# A minibinder against Aquabacterium peptidase M15

The binder covers a surface of peptidase M15 from Aquabacterium made of several strands, the loops around them and the edges of nearby helices. Charged, polar and hydrophobic side chains all lie on this surface. None of these binders was made or tested, so every structure and binding effect is a prediction.

Target sequence: MNRLFLFLLLILPCHWAWAHEARTDALFEQWRTGREAQVQAFEAFLRGEQLSDVIPLAHLLRTASDWQRCRADPFEVPPPSNWPDVASTLRLVAELKRRQLLPPFEVHSAYRNPALNECAHGAEQSAHKTHFALDIVTAGDQSAWLASLCQFWRNEGQRWHMGLSRYSSGRIHIDTKRYRTWGNIGKAPLCAQ

Starting binder, 63 residues: MLNVSNEYIISAYKTYKEAGLTKDELYDALKDSIGSEQGRQVLKIIMKYRNLTIEEFRKKILQ

The two are predicted to dock like this:
């Protein structure tokens, strides 16, 4: 195998990952065209709350995995009535990151507007709709850091109104609607032990 | 034929409403718990009554 062939083999996976990240950024910039006033108002809100650096805006404003099937937008600025819950949830995430209780993660989905929630047949009182919620994806084995996250939920979660769960897919749900955990149906709630 | 109790179905409904699941998330949880075939049957029942309160659903299932 010559050096050129080996070099091409080594760069293909990195190039693919770079292309995915660039496509996401391009889609977000395209989406925000014509929406600058509302995006700038939301950015100003985050700056005023000192929360601009918690989650990149293109990830924070993601809607749901169902957006394409439901003919919704892939991004959305939540209405201002939800912004207190966005801030509350971001303060929790910032604290979890500061304590090293969250490994690197991507946001899978966040705010669901009423029409998108209805199309997804989501529960009427979903925190993704009525407040704000984050579904996140982490790489690697979750077992050790999830135990530490559960210890935080048990010891401090009540004052944060922390809602926490893990989907069967491995995604982690975080909100600040109400102090609670739940598990998969027929299983004990997450963090029960 | 559905081989789960009414209390299981009511418990699944409570999880759906309290966790704020989508239909697909609910199905994934049901499938992991009772398998695809029975999961689809419970999903169909829950989706039929998705707009009830938990107490109204309990009453519907237990009558």

Substitutions are always in the binder, and each trial is built on, and compared with, the best design so far.

## Binder helix 2 and the loops

Trial 1 is p.Glu25Met/p.Leu30Ile/p.Arg50Ile. Binder Glu25 pairs with target Arg171 but lies near the like charge of Asp135, and binder Leu30 rests on target Ile185. Binder Arg50 forms a salt bridge with target Glu118, lies against His121 and hydrogen-bonds to the Gly122 backbone. Adding these substitutions should make predicted binding much weaker. The variant cannot be placed reliably on the target. The loss of charge pairs may be responsible, though no single change is isolated.

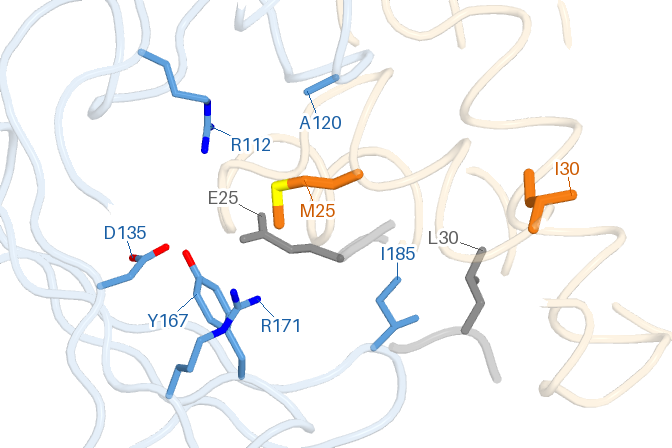
Binder p.Glu25Met/p.Leu30Ile, laid onto the earlier pose near target Asp135, Arg171 and Ile185, with old side chains gray, new ones orange and target residues blue. In every panel, a dashed line is a polar contact in that particular model; the text follows the consensus of the predictions, so the two can differ.

Trial 2, p.Leu21Met/p.Glu25Leu/p.Ser33Arg, again replaces Glu25. Binder Leu21 touches target Tyr167 and shares a backbone hydrogen bond with Ala123, while binder Ser33 bonds to the target's Ile185 backbone. With these changes, the binder is predicted to bind less avidly. Its position becomes uncertain, leaving the cause open.

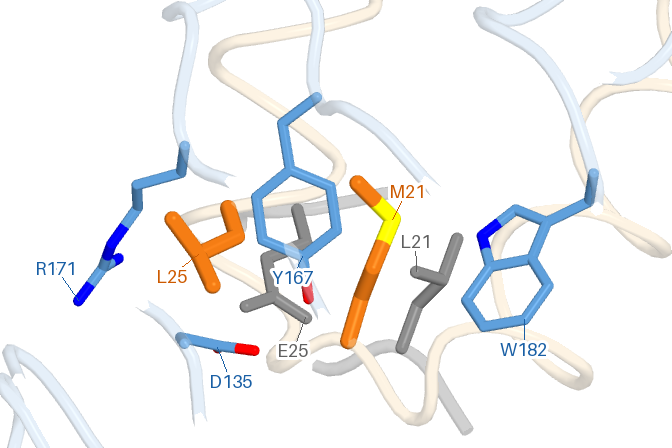
Binder p.Leu21Met/p.Glu25Leu beside target Asp135, Tyr167 and Arg171.

Trial 3, p.Ser33Asn, changes only the serine bonded to target Ile185. It is expected to leave affinity about intact. Asparagine makes the same bond, and binder Tyr8 gains contact with target Gly186. Either small polar side chain seems adequate here. The starting design stays.

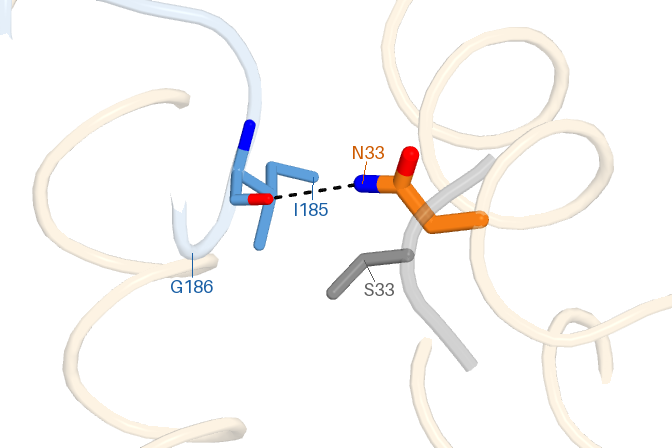
Binder p.Ser33Asn with target Ile185 and Gly186.

## Around target His121, Trp182 and Ile185

Trial 4 is p.Tyr16Trp. Binder Tyr16 hydrogen-bonds to the backbone of target His121 and lies over Gly122 and Ala123. Against the best design so far, tryptophan loses on predicted binding. It keeps those contacts, and binder Met47 settles against target His121, but binder Arg50 loses its bond to Gly122. The larger ring may disturb how its neighbours meet this loop.

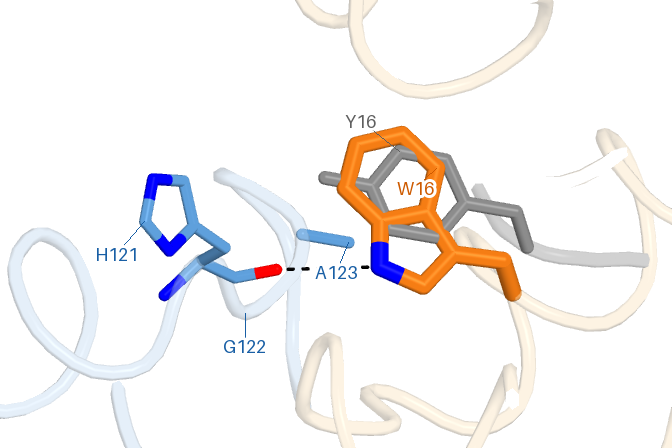
Binder p.Tyr16Trp against target His121, Gly122 and Ala123.

Trial 5 is p.Ala19Ile/p.Glu25Met/p.Asp32Ser. Besides Glu25, it replaces binder Ala19, which sits against target Trp182, and binder Asp32, which hydrogen-bonds to target Ser168. These substitutions are predicted to weaken binding. No dependable pose emerges. A branched isoleucine could crowd the space an alanine fills, but the other changes may also contribute.

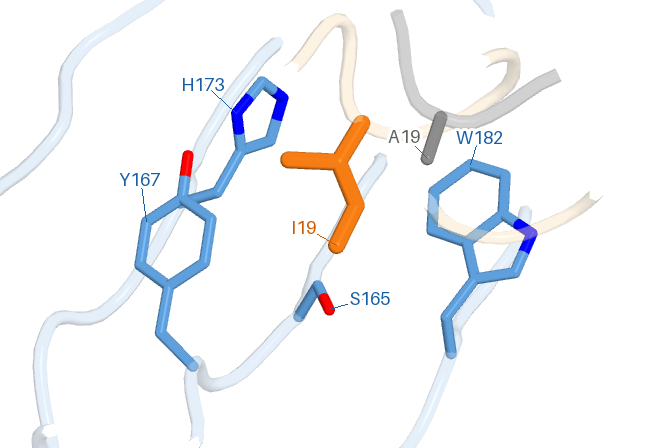
Binder p.Ala19Ile among target Tyr167, His173 and Trp182.

Trial 6, p.Arg50Leu, replaces only the arginine that reaches target Glu118, His121 and Gly122. The binder is predicted to bind far less avidly, and the model no longer places it with confidence. Leucine offers neither a charge nor a side-chain hydrogen bond donor, which suggests that hydrophobic contact alone is insufficient here.

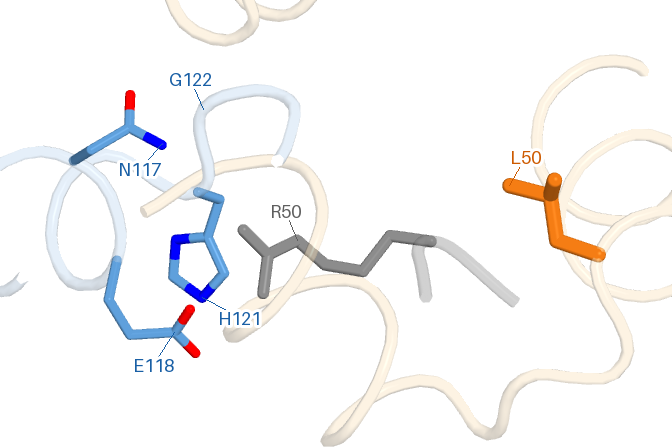
Binder p.Arg50Leu, laid onto the earlier pose by target Glu118, His121 and Gly122.

Trial 7 is p.Ala12Phe, at a binder alanine that touches target Ile185. It is expected to lower affinity. The pose is unresolved, plausibly because a phenyl ring does not fit where a methyl group already reaches the target.

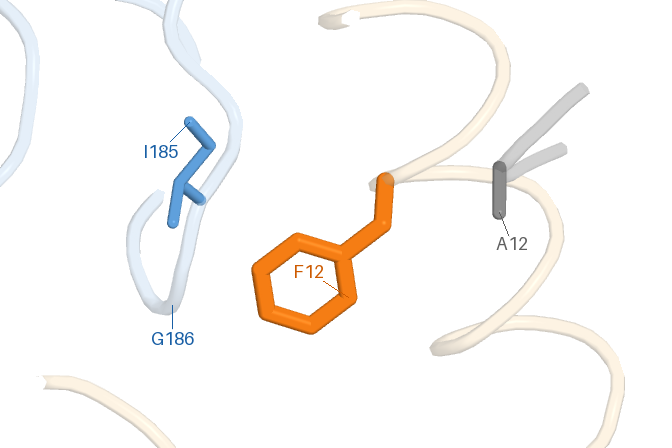
Binder p.Ala12Phe next to target Ile185 and Gly186.

Trial 8 is p.Tyr16Trp/p.Glu25Lys/p.Leu26Ser. Binder Tyr16 covers the target's His121 loop, Glu25 pairs with target Arg171, and Leu26 only grazes target Ile185. Against the best design so far, this set loses heavily on computed binding. No clear complex is predicted. Trp16 is already unfavorable alone, and lysine near target Arg171 or a polar residue at binder position 26 may add to the cost.

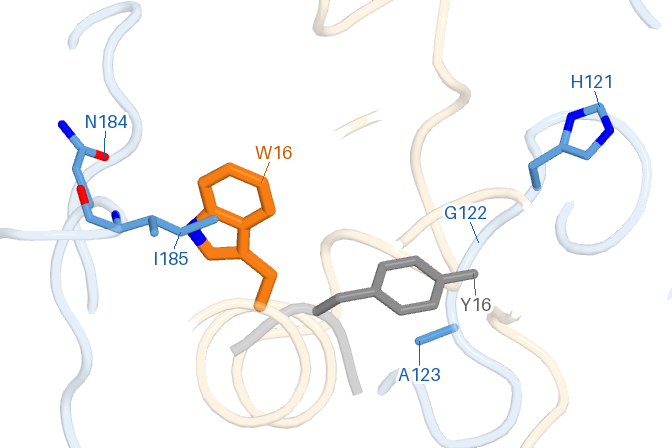
Binder p.Tyr16Trp, laid onto the earlier pose over target His121, Gly122 and Ala123.

## Near target Arg171 and Glu118

Trial 9, p.Glu25Thr, singles out the binder glutamate lying near both Arg171 and Asp135 of the target. Adding it should make little difference to predicted binding. Threonine only brushes Arg171, while binder Tyr8, Asp32 and Met47 gain contact with target Gly186, Ser168 and His121, respectively. Removing an attraction and a repulsion together may roughly cancel, so the salt bridge looks dispensable. Glu25 is retained.

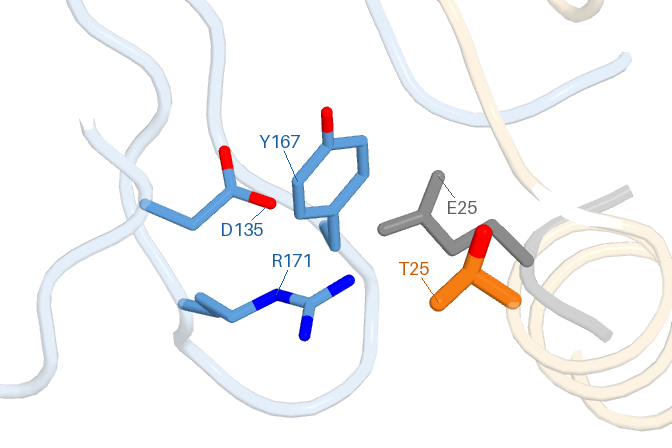
Binder p.Glu25Thr near target Asp135, Tyr167 and Arg171.

Trial 10, p.Met47Glu, alters a methionine in binder helix 3 that only just reaches target His121. With it, the binder is expected to bind less avidly. The pose becomes doubtful, and so faint an original contact does not explain why.

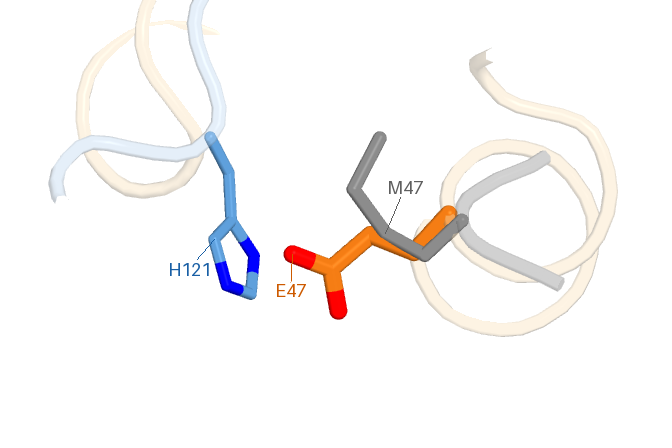
Binder p.Met47Glu beside target His121.

Trial 11, p.Arg50Tyr, returns to the binder's partner for target Glu118. It is expected to lower affinity sharply, and no trustworthy pose is found. Tyrosine can donate a hydrogen bond but is uncharged. Together with the leucine result, this points to a need for arginine's charge and reach.

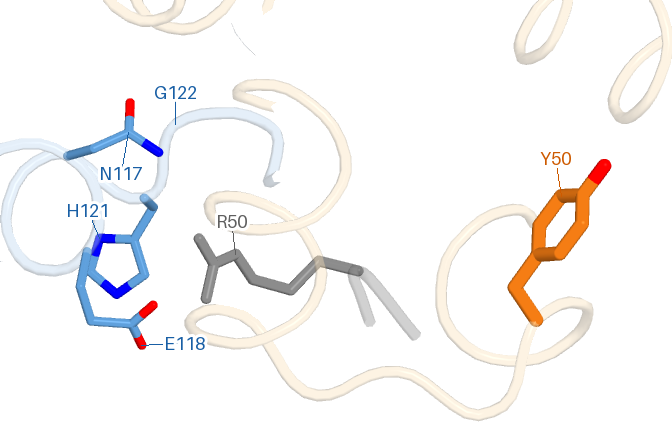
Binder p.Arg50Tyr, laid onto the earlier pose by target Glu118, His121 and Gly122.

## Binder helix 1 and the target's charged residues

Trial 12 is p.Thr15Val, where the binder threonine rests on target Ile185. Against the best design so far, it wins on predicted binding. Valine keeps the contact and has nearly the same shape, with a methyl in place of the hydroxyl, which probably suits a hydrophobic partner better. Val15 is carried forward.

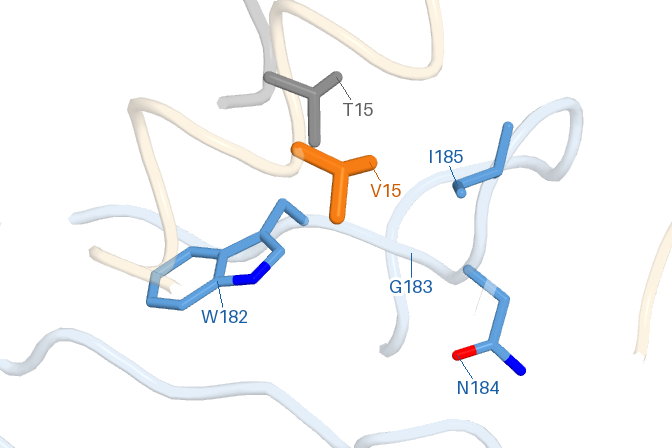
Binder p.Thr15Val with target Trp182, Asn184 and Ile185.

Trial 13 is p.Tyr8Met/p.Glu18Gln/p.Ala19Ser. Binder Tyr8 lies on target Ile185. Binder Glu18 forms salt bridges with target Arg178 and Arg180 and, like Ala19, touches target Trp182. Adding this set should make modelled binding much weaker. The binder has no settled position. Neutralizing Glu18 is a plausible cause, though it is not tested separately.

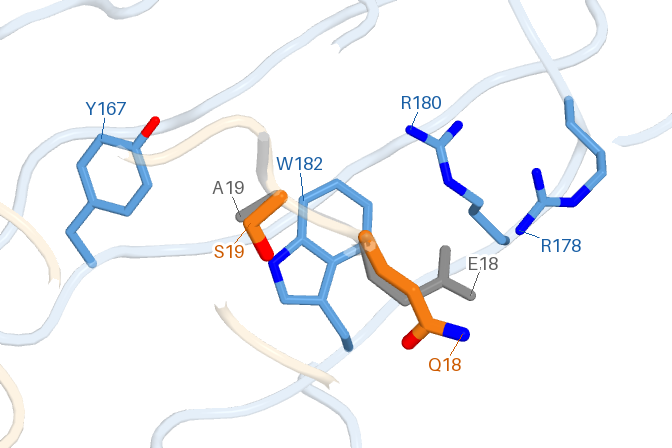
Binder p.Glu18Gln/p.Ala19Ser, laid onto the earlier pose near target Arg178, Arg180 and Trp182.

Trial 14 is p.Tyr8Arg/p.Asp24Arg/p.Asp32Leu. Binder Tyr8 touches target Ile185, Asp24 pairs with target Arg69 while close to Asp66, and Asp32 bonds to target Ser168. With these substitutions, the binder is predicted to bind far less avidly. The modelled pose is unreliable. Arg24 could repel target Arg69, and the other changes put a charge by a hydrophobic residue and remove a hydrogen bond, so blame cannot be assigned.

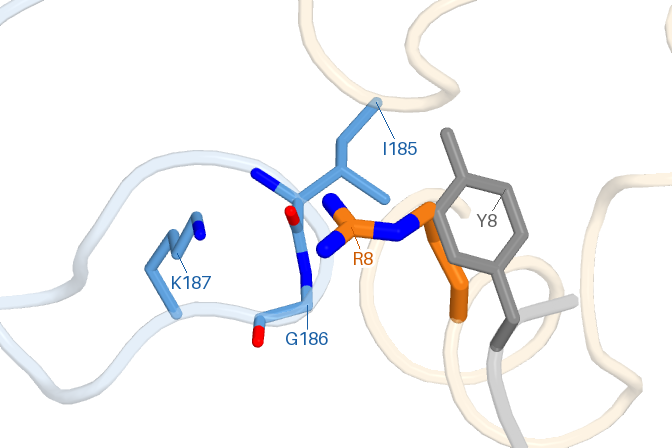
Binder p.Tyr8Arg, laid onto the earlier pose near target Ile185, Gly186 and Lys187.

## Target Asn184, Ile185 and the serine pair

Trial 15 is p.Lys14Asn/p.Ala29Val/p.Ser33Asn. In the best design so far, binder Lys14 has no steady contact, Ala29 skims target Ser168 and Ile185, and Ser33 hardly reaches Ile185. The combination is expected to raise affinity. Val29 now sits against target Ile185, Asn33 hydrogen-bonds to Asn184, and Asn14 grazes Trp182. Binder Ala19 and Thr22 also gain contact with target Tyr167 and Asp66, respectively. Fuller coverage of the Ile185 loop may explain the gain, but no one change can be credited, and Asn33 alone was neutral in the starting design. All three are kept.

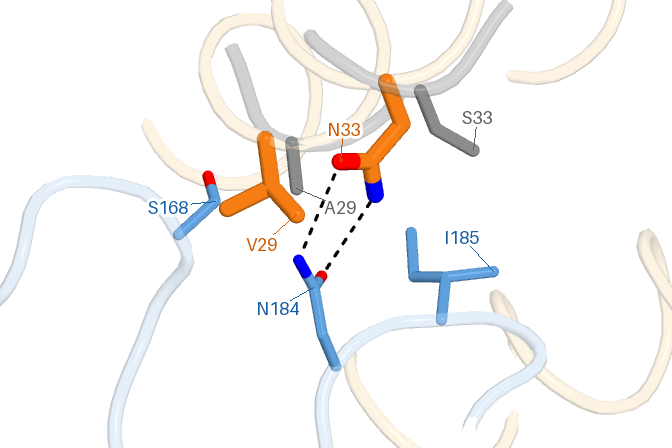
Binder p.Ala29Val/p.Ser33Asn with target Ser168, Asn184 and Ile185.

Trial 16 is p.Asn14Lys/p.Val15Ile/p.Lys31Glu. Binder Asn14 grazes target Trp182, Val15 touches Trp182 and Ile185, and binder Lys31 has no steady partner. Against the best design so far, this set loses by a wide margin on predicted binding. Ile15 keeps valine's contacts, while Lys14 and Glu31 make no lasting ones. However, binder Tyr16 loses a hydrogen bond to the target's Ala123 backbone, and binder Asn33 loses its bond to Asn184. The bulkier isoleucine might shift the binder, though the other changes cannot be excluded.

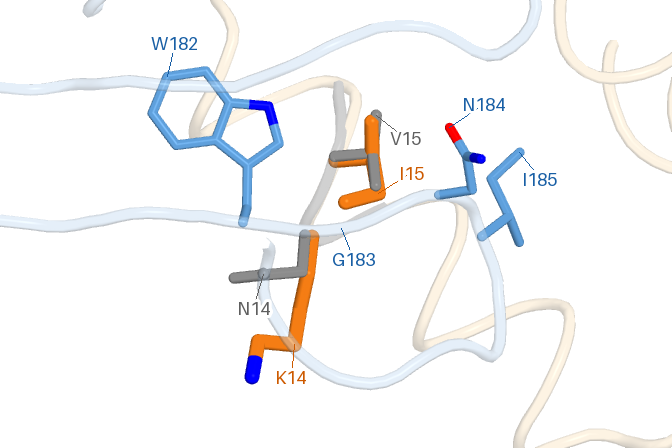
Binder p.Asn14Lys/p.Val15Ile by target Trp182, Asn184 and Ile185.

Trial 17, p.Tyr8Leu, replaces a binder ring lying over target Ile185 and Gly186. Adding it should leave computed binding about the same. Leucine touches only Ile185, binder Val15 trades target Trp182 for Asn184, and binder Asn33 gains contact with Ile185. Hydrophobic cover seems to matter more here than an aromatic ring. Tyr8 stays.

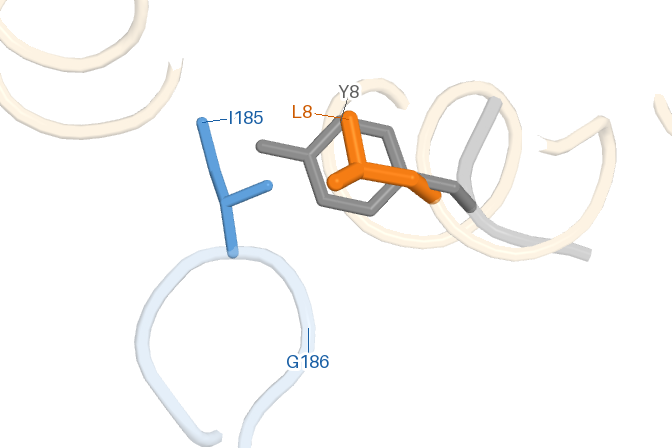
Binder p.Tyr8Leu over target Ile185 and Gly186.

Trial 18, p.Asp32Glu, lengthens the binder side chain that hydrogen-bonds to target Ser168. With it, the binder is predicted to bind more avidly. Glutamate bonds to target Ser169 instead, and its extra methylene may allow a more comfortable geometry with the same charge. Glu32 is kept.

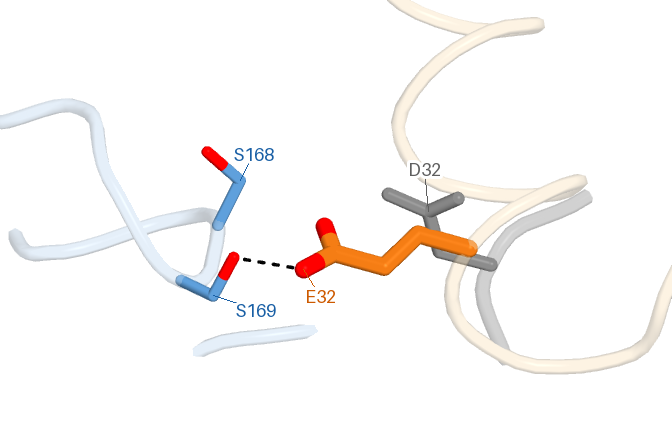
Binder p.Asp32Glu beside target Ser168 and Ser169.

## What the target wants from a binder

The best design overall carries p.Lys14Asn/p.Thr15Val/p.Ala29Val/p.Asp32Glu/p.Ser33Asn. It is predicted to bind far better than the starting design, with a confidently modelled interface.

Final binder: MLNVSNEYIISAYNVYKEAGLTKDELYDVLKENIGSEQGRQVLKIIMKYRNLTIEEFRKKILQ

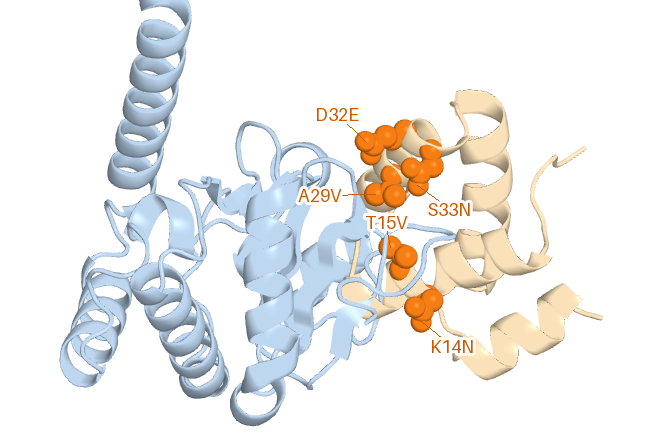
The final complex, with the target pale blue, the binder pale orange and side chains that differ from the start as orange spheres.

The predictions favor closely fitted hydrophobic side chains around target Ile185: on the binder, tyrosine or leucine at 8, alanine at 12 and valine at 15, supported by Val29 and Leu30. At the target's His121–Ala123 loop, they favor binder Tyr16, along with the backbone hydrogen bonds of Leu21 and Lys23. Binder Arg50, facing target Glu118, is the clearest requirement.

The favored polar contacts include binder Glu32 with target Ser169. Binder Glu18 with target Arg178 and Arg180, Asp24 with Arg69, and Asn33 with Asn184 also belong to the modelled interface, though their individual contributions are less certain. Binder position 25 accepts glutamate or threonine.

The predictions argue against a bulky ring at binder position 12, tryptophan at 16, glutamate at 47, and leucine or tyrosine in place of Arg50.